# Designing a minibinder against a putative methyltransferase from a viral metagenome

The target is a putative methyltransferase, from viral metagenome; the sequence shown may be one domain of it.

Target sequence: MLNNVTKESIAKTVESFTTLTNLDSRLKEMRDFVEKHVYGFGERCFYHMWKLVLDELPDSSDLMEIGVYKGQIIALWRLLKPESRIFGISPLSSYAGNDTPSHPDTDYVKHIKDLHNHLKISSDNTYIFNGLSTDQAMYERVKGMSFNVLYIDGCHERWAVEIDFKWYSPLVKVGGYLVVDDASCNLPIPYGMFPGIKDVSDVTDEWYSDNKESFEEIMVVMHNRVFKRIK

Starting binder, a minibinder of 74 residues: MTEKEKAFKKYKKKVRKLTRQYIKDLENSGDPDKVLEKFLFTMKGALRTFIYAAFDPENVVVLGAFEGVSDDDD

In silico complex, binder last:
């Protein structure tokens, strides 16, 4: 159970998790590489956050990311949970509105493979469904599956985030985790720290308000929010 | 040999390898239910890899293809 989220507790968590990431040589070396070469997003403190989440789960877990980009998170998951099955939903071409200023026309599959090769991690049991999470056909493809982790990290538009929560949050197993990127704009984020994106944060709050019987927020790490499914 | 037949040949070799490992693990374990659960998990993974690679390559990127399987793994 998450206790009293304040500006000070958020700052302490970011500092502590950054330090703990740097004390784990695997995590530090991977994050150093990502910052230098792969143009991944995210923050150093998220690496320790992911270690904490995955350490609570069976070795043979099913993990899903909506919004794979260059594959930083799915590679980190393989590093931390070598025996897992890893799934992604992502449009793997520039069509998908990869209109971020950094990489509008990049070959995402090549980046994902190159990262796995660099880290010397297995590519087995990693599958990326090519398309948009907001397409009904994509939901039909995955609706019979269930996951120990769902990471919502896709399109930032309000309507799309609403769909991601509505369609995919029910696929999180009891005892599993729902993690949401860019979700902390309505929390007391310290000055100068990125709080996320307002539409994502608002939908997250609305969804959580409606789902407190089933999910419990257990961690806030900068703009990432972690919910555990209890029912 | 077609691409589906080549994929199926690799799948068969992976199944044999997983089954041999399961038998070994079972003989050396004090927790046979845990060994079985892991075997079923990895076997489903092998099947999923084959099915996606052979029948759904337009819609699913299968990042890896049966690492550690060679012609010598009969």
């Amino acid at each position: 159970m998450l206790n009293n989220v304040t500006k000070e507790s958020i700052a302490k968590t970011v500092e502590s998790f950054t330090t703990l990431t740097n004390l784990d040589s695997r995590l530090k070396e991977m994050r150093d590489f990502v910052e230098k070469h792969v143009y991944g997003f995210g923050e150093r403190c998220f690496y320790h956050m992911w270690k904490l989440v995955l350490d609570e789960l069976p070795d043979s877990s099913d993990l899903m990311e909506i919004g794979v980009y260059k594959g930083q998170i799915i590679a980190l998951w393989r590093l931390l949970k070598p025996e897992s099955r890893i799934f992604g939903i992502s449009p793997l071409s520039s069509y998908a509105g990869n209109d971020t200023p950094s990489h509008p026309d990049t070959d995402y599959v090549k980046h994902i493979k190159d990262l796995h090769n660099h880290l010397k991690i297995s590519s087995d049991n990693t599958y990326i469904f090519n398309g948009l999470s907001t397409d009904q056909a994509m939901y039909e493809r995955v609706k019979g599956m269930s996951f120990n982790v769902l990471y919502i990290d896709g399109c930032h538009e309000r309507w799309a985030v609403e769909i991601d929560f509505k369609w995919y949050s029910p696929l999180v197993k009891v005892g599993g985790y729902l993690v949401v990127d860019d979700a902390s704009c309505n929390l007391p984020i310290p000055y100068g720290m990125f709080p996320g994106i307002k539409d994502v944060s608002d939908v997250t709050d609305e969804w959580y308000s409606d789902n407190k019987e089933s999910f419990e927020e257990i961690m806030v790490v900068m703009h990432n929010r972690v919910f555990k499914r209890i029912k | 040999m077609t691409e589906k037949e080549k994929a199926f040949k690799k799948y068969k070799k992976k199944v044999r390898k997983l089954t041999r490992q399961y038998i070994k693990d079972l003989e050396n374990s004090g927790d046979p239910d845990k060994v079985l659960e892991k075997f079923l998990f990895t076997m489903k993974g092998a099947l999923r890899t084959f099915i996606y690679a052979a029948f759904d390559p337009e819609n699913v990127v299968v990042l890896g293809a049966f690492e550690g399987v060679s012609d010598d793994d009969d």

Every structure and every binding effect described here comes from computation, not from the bench, and should be read as a prediction rather than an experimental finding. Each round edits the reference, meaning the best design so far, and the result replaces the reference only if it is predicted to bind better.

## Helix 2 and strand 1

The first round makes two edits: arginine 48 to asparagine and valine 60 to methionine. Arg48, on the binder's helix 2, lies against the target's Phe87 and Tyr127, with its positive charge close to that of the target's Arg85. Val60, on strand 1, rests on the target's Phe129. In this binder, the pair of edits is predicted to reduce binding sharply, and the reference stays as it was. The model no longer settles on a trustworthy pose, so the new contacts cannot be read. One possible reason is that asparagine, smaller than arginine, offers less surface to Phe87 and Tyr127.

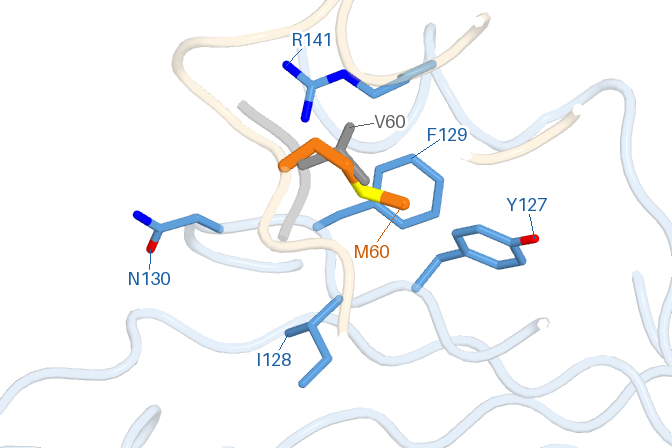
Close-up of valine 60 to methionine near the target's Tyr127, Ile128, Phe129, Asn130 and Arg141, with the old side chain in gray, the new one in orange and the target's residues in blue. The close-ups each come from a single predicted structure, whose polar contacts are dashed; a bond that most other predictions lack is treated as absent in the text.

The second round combines lysine 14 to arginine, threonine 49 to leucine and phenylalanine 66 to tyrosine. Lys14, on helix 1, and Phe66, in the loop after strand 1, only graze the target's Asp124. Thr49, on helix 2, forms a hydrogen bond with the target's Tyr127. The three edits together are expected to weaken binding by a large margin, and the reference is kept. Again the computed complex has no dependable pose. The leucine side chain cannot form hydrogen bonds, so a lost link to Tyr127 may contribute, though the round does not separate the three edits.

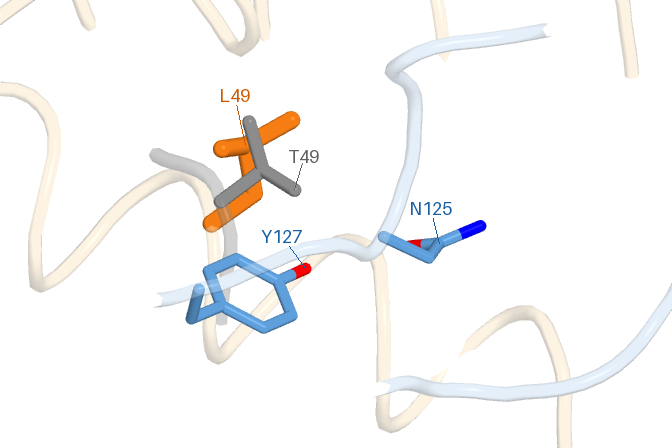
Close-up of threonine 49 to leucine, laid onto the earlier design's pose, with the target's Asn125 and Tyr127.

The third round changes isoleucine 23 to glutamate, on helix 1, and glycine 30 to serine, in the loop between the helices. Neither original residue has a steady contact with the target. After these edits, the binder is predicted to bind more loosely, by a plain but not extreme margin, and the reference does not change. Glu23 and Ser30 have no steady target contact either, so the contacts do not explain the loss. An effect within the binder itself is possible, since glutamate puts a charge where a greasy side chain was.

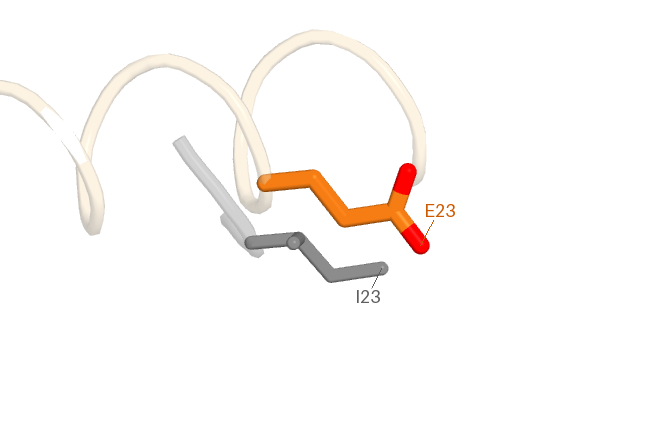
Close-up of isoleucine 23 to glutamate, with no target residue close enough to be drawn.

The fourth round pairs lysine 38 to leucine, on helix 2, with valine 61 to arginine, on strand 1. Lys38 forms a salt bridge with the target's Glu83. Val61 packs against the target's Leu92 and Val109, while its backbone shares a hydrogen bond with the backbone of Ile128. In this binder, the two edits are predicted to reduce binding greatly, and they are not carried forward. No reliable pose emerges. A likely difficulty is that arginine brings a charge to a spot lined by the greasy side chains of Leu92 and Val109.

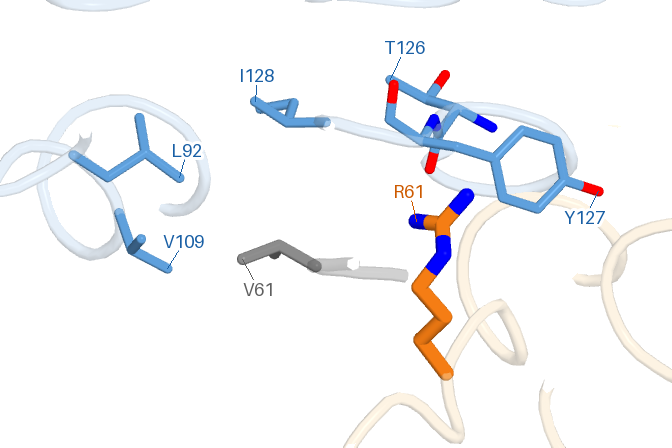
Close-up of valine 61 to arginine, laid onto the earlier design's pose, with the target's Leu92, Val109, Thr126, Tyr127 and Ile128.

## Around residues 48 and 63

The fifth round returns to helix 2 with arginine 48 to phenylalanine and phenylalanine 50 to leucine. Arg48 still sits on Phe87 and Tyr127 with its charge near Arg85; Phe50 has no steady contact with the target. The two edits are expected to improve binding plainly, and the edited design becomes the new reference. Phe48 now packs on the target's Arg85, Phe87, Tyr127 and Met145. Leu50 remains without a steady contact, and the binder's Asn59 no longer packs on the target's Arg141. The gain may come from replacing a positive charge beside Arg85 with an aromatic ring, although Leu50 arrives in the same round.

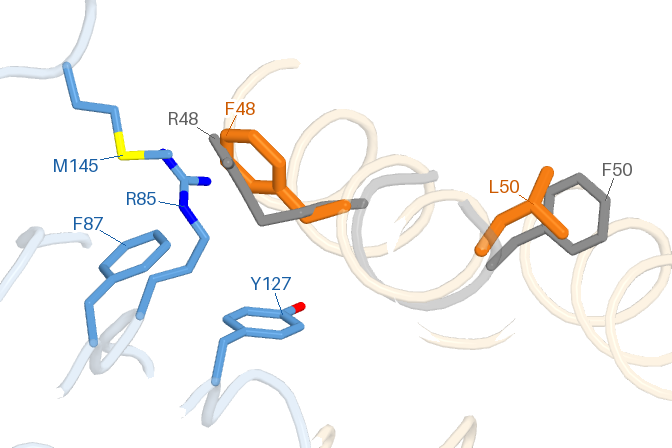
Close-up of arginine 48 to phenylalanine and phenylalanine 50 to leucine, with the target's Arg85, Phe87, Tyr127 and Met145.

The sixth round edits valine 62 to phenylalanine, on strand 1, and glutamate 67 to glutamine, in the loop that follows. Val62 packs on the target's Tyr127. Glu67 lies against Asp124, a residue of like charge, and its backbone forms a hydrogen bond to it. After these edits, the binder is predicted to bind far more loosely, and the reference stands. The pose is not dependable enough to show new contacts. Phenylalanine is much larger than valine and may crowd the strand, but the effect of Gln67 is not isolated.

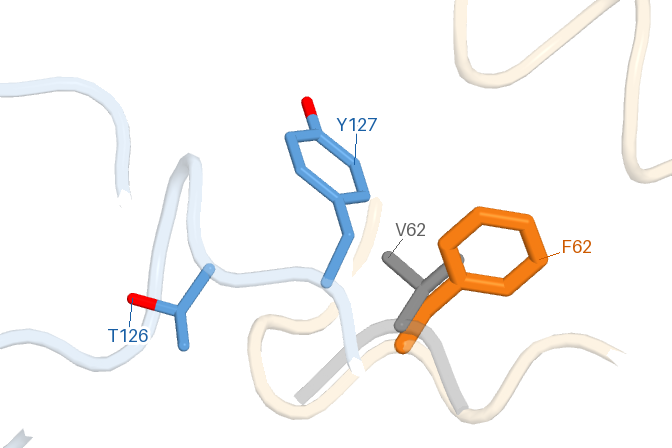
Close-up of valine 62 to phenylalanine, with the target's Thr126 and Tyr127.

The seventh round tries phenylalanine 48 to valine together with leucine 63 to histidine. Phe48 packs on Arg85, Phe87, Tyr127 and Met145. Leu63, in the loop after strand 1, packs on the target's Ile112, Lys113, His116, Ser123 and Thr126, and its backbone bonds to the backbone of Thr126. In this binder, the combination is predicted to reduce binding severely, leaving the reference in place. No new contacts can be trusted. Valine is smaller than phenylalanine and has no aromatic ring, so it probably covers less of Phe87 and Tyr127; histidine's polarity may also count against it.

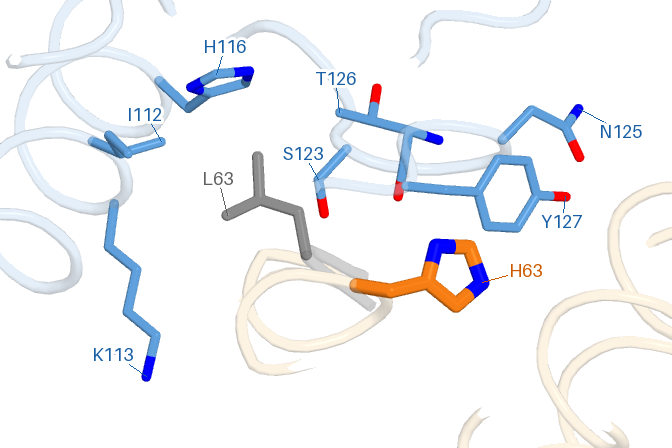
Close-up of leucine 63 to histidine, with the target's Ile112, Lys113, His116, Ser123, Asn125, Thr126 and Tyr127.

The eighth round changes alanine 46 to arginine, on helix 2, and leucine 63 to phenylalanine. Ala46 has only a marginal contact with the target's Asn125, while Leu63 holds the contacts listed in the previous round. The pair is expected to weaken binding heavily, so the reference is retained. Arg46 finds no steady partner. Phe63 keeps its backbone bond and reaches Val109 and Ile128, but loses His116, and the neighboring Gly64 loses its backbone hydrogen bond with Ser123. The larger ring may disturb the loop more than its added contacts repay.

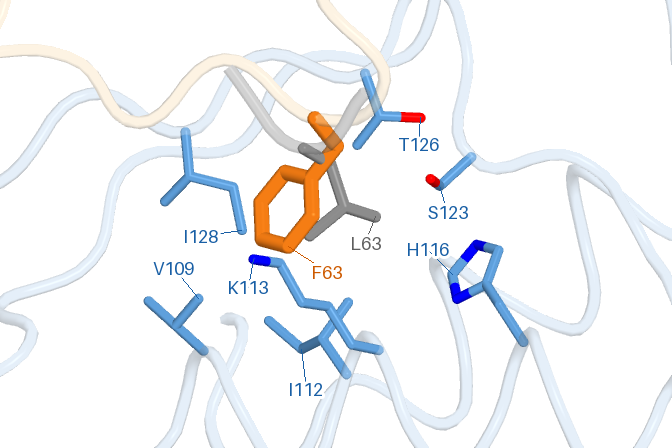
Close-up of leucine 63 to phenylalanine, with the target's Val109, Ile112, Lys113, His116, Ser123, Thr126 and Ile128.

## Residues 41 and 52 on helix 2

The ninth round edits phenylalanine 41 to arginine and tyrosine 52 to phenylalanine. Phe41 packs on the target's Ser60, Ser61, Ser84 and Arg85, and its backbone forms a hydrogen bond to Arg85. Tyr52 packs on Tyr127 and Phe129. After these edits, the binder is predicted to bind much more loosely, and neither is kept. Arg41 touches only Ser60, and the salt bridge from Lys38 to Glu83 disappears. Phe52 keeps both of its contacts, and Asn59 regains Arg141. Repulsion between Arg41 and the target's Arg85 is a plausible cause.

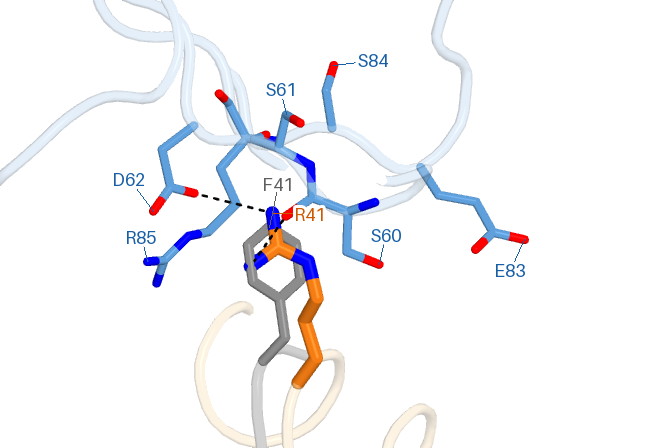
Close-up of phenylalanine 41 to arginine, with the target's Ser60, Ser61, Asp62, Glu83, Ser84 and Arg85.

The tenth round brings together tyrosine 11 to phenylalanine, on helix 1, and threonine 42 to asparagine and tyrosine 52 to phenylalanine, both on helix 2. Tyr11 and Thr42 have no steady target contact; Tyr52 packs on Tyr127 and Phe129. In this binder, the three edits are predicted to boost binding plainly, and the result becomes the reference. Phe52 packs on the same two residues, while Phe11 and Asn42 stay clear of the target. Elsewhere, Lys44 now packs on Arg85 and Asn59 on Arg141. These small additions do not clearly account for the gain, and no single edit can claim it.

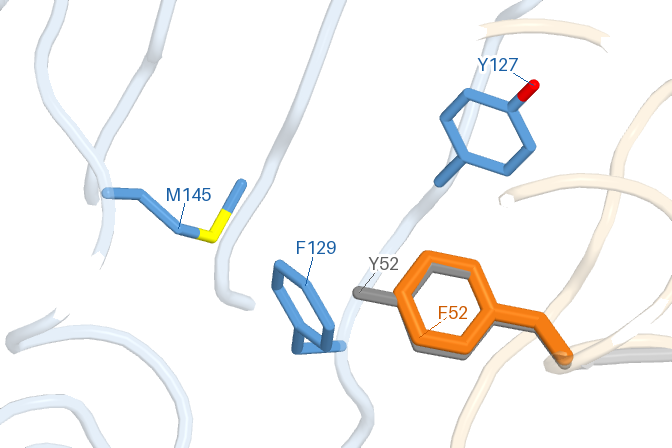
Close-up of tyrosine 52 to phenylalanine, with the target's Tyr127, Phe129 and Met145.

The eleventh round makes phenylalanine 48 to lysine and leucine 63 to asparagine. Phe48 now packs on Arg85, Phe87 and Tyr127, and Leu63 holds its usual place against Ile112, Lys113, His116, Ser123 and Thr126. The two edits are expected to weaken binding by a wide margin, and the reference is unchanged. The pose becomes unreliable. Lysine restores a positive charge near Arg85, which may be part of the problem, as may the polar asparagine.

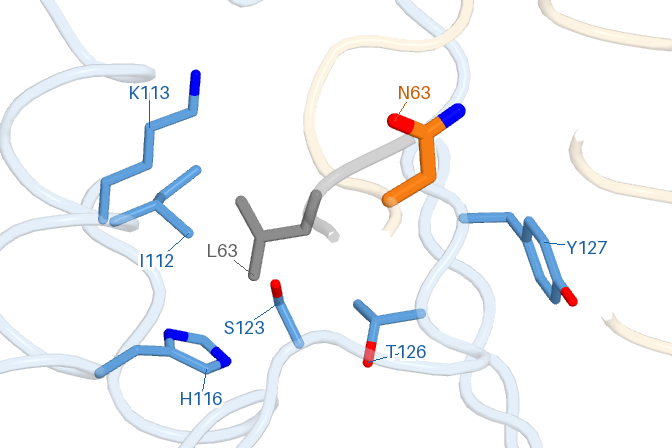
Close-up of leucine 63 to asparagine, with the target's Ile112, Lys113, His116, Ser123, Thr126 and Tyr127.

The twelfth round changes phenylalanine 48 to tyrosine and phenylalanine 52 to tyrosine. The first packs on Arg85, Phe87 and Tyr127, the second on Tyr127 and Phe129. After these edits, the binder is predicted to bind about as before, and the reference is not replaced. Tyr48 keeps its contacts and adds Met145, Tyr52 keeps both of its own, and Asn59 loses Arg141. Tyrosine preserves the aromatic ring at each position, which fits the small effect.

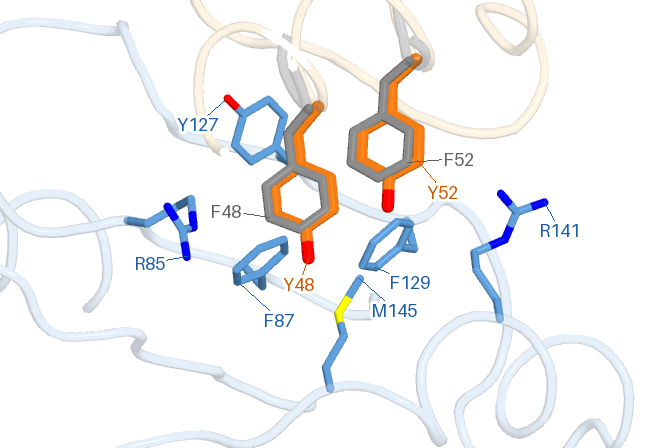
Close-up of phenylalanine 48 to tyrosine and phenylalanine 52 to tyrosine, with the target's Arg85, Phe87, Tyr127, Phe129, Arg141 and Met145.

## Helix 1 and residue 37 on helix 2

The thirteenth round edits two helix 1 residues: alanine 7 to valine and lysine 24 to glutamate. Neither has a steady contact with the target. In this binder, the pair is predicted to boost binding plainly, and it is carried into the reference. Val7 and Glu24 do not touch the target steadily either, so the contacts leave the gain unexplained.

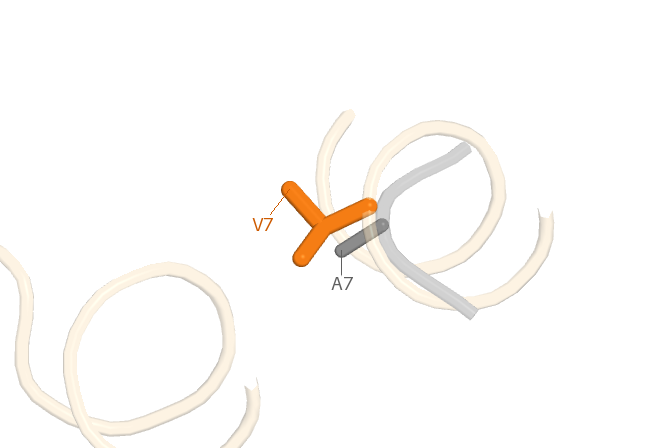
Close-up of alanine 7 to valine, with no target residue close enough to be drawn.

The fourteenth round sets valine 7 back to alanine and changes glutamate 37 to lysine, on helix 2. Both original residues lack steady target contacts. The two edits are expected to weaken binding plainly, and the reference keeps Val7 and Glu37. The new residues touch nothing steadily, and Thr49 even gains packing on Tyr127, so the interface does not explain the loss.

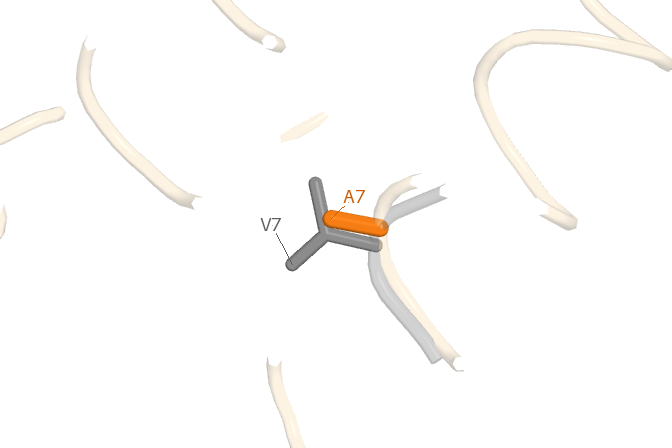
Close-up of valine 7 to alanine, with no target residue close enough to be drawn.

## The loop after strand 1

The fifteenth round combines leucine 63 to phenylalanine with glutamate 67 to lysine. Leu63 has its established contacts, and Glu67 has its backbone hydrogen bond to Asp124 despite the like charge. After these edits, the binder is predicted to bind far more loosely, and the reference remains. Phe63 again gains Val109 and Ile128 and loses His116. Lys67 hardly reaches Asp124, even though their charges are opposite. Phe48 and Phe52 pick up Met145, but Gly64 loses its bond with Ser123, and Phe66 and Gly68 lose their backbone bonds to Asp124. The loss of these loop bonds is a likely contributor.

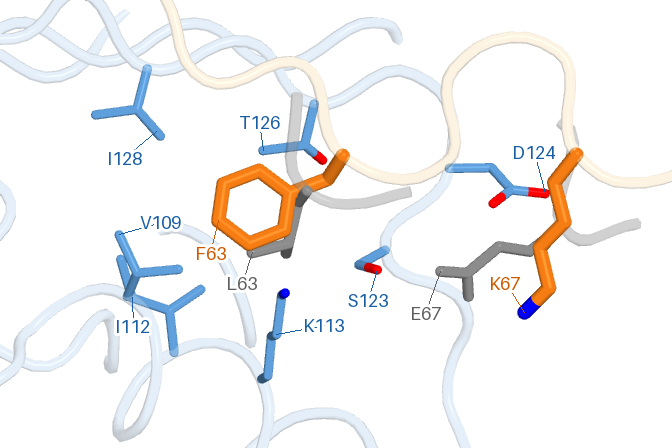
Close-up of leucine 63 to phenylalanine and glutamate 67 to lysine, with the target's Val109, Ile112, Lys113, Ser123, Asp124, Thr126 and Ile128.

## The best design and what this target wants

The overall best is the reference set in the thirteenth round, predicted to bind far better than the starting design.

Final binder: MTEKEKVFKKFKKKVRKLTRQYIEDLENSGDPDKVLEKFLFNMKGALFTLIFAAFDPENVVVLGAFEGVSDDDD

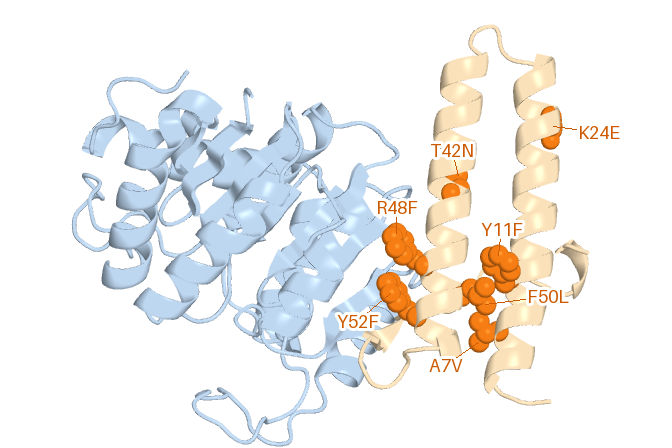
The whole final complex, with the target in pale blue, the binder in pale orange and the side chains that differ from the start as orange spheres.

The predictions favor a binder that lays aromatic side chains from helix 2 on the target's Arg85, Phe87, Tyr127 and Phe129. At position 48, phenylalanine arrives with a gain and tyrosine holds level, while asparagine, valine and lysine each appear in a sharp loss. Position 52 accepts phenylalanine or tyrosine. Phe41 is best kept: its change to arginine comes with a large loss, and the accompanying Phe52 also appears in a successful round. Thr49 is worth keeping for its hydrogen bond to Tyr127, though its replacement was tested only alongside other edits.

Strand 1 favors modest, greasy side chains. Val60, Val61 and Val62 pack on the target, and methionine, arginine and phenylalanine at these respective positions all come with large losses, each beside another edit. Leu63 looks especially demanding: histidine, asparagine and phenylalanine all fare badly there, though never alone. The following loop relies on backbone hydrogen bonds to Ser123 and Asp124, and neither glutamine nor lysine at position 67 appears in a successful round. Asp56, which forms a salt bridge with Arg141, was never varied.

The main things to avoid are extra positive charge near Arg85, polar or oversized replacements at Leu63, and charge among the strand's valines. Residues away from the interface also matter in the predictions. Val7 enters with a gain and leaves with a loss, but with a different partner each time, so its own share remains uncertain.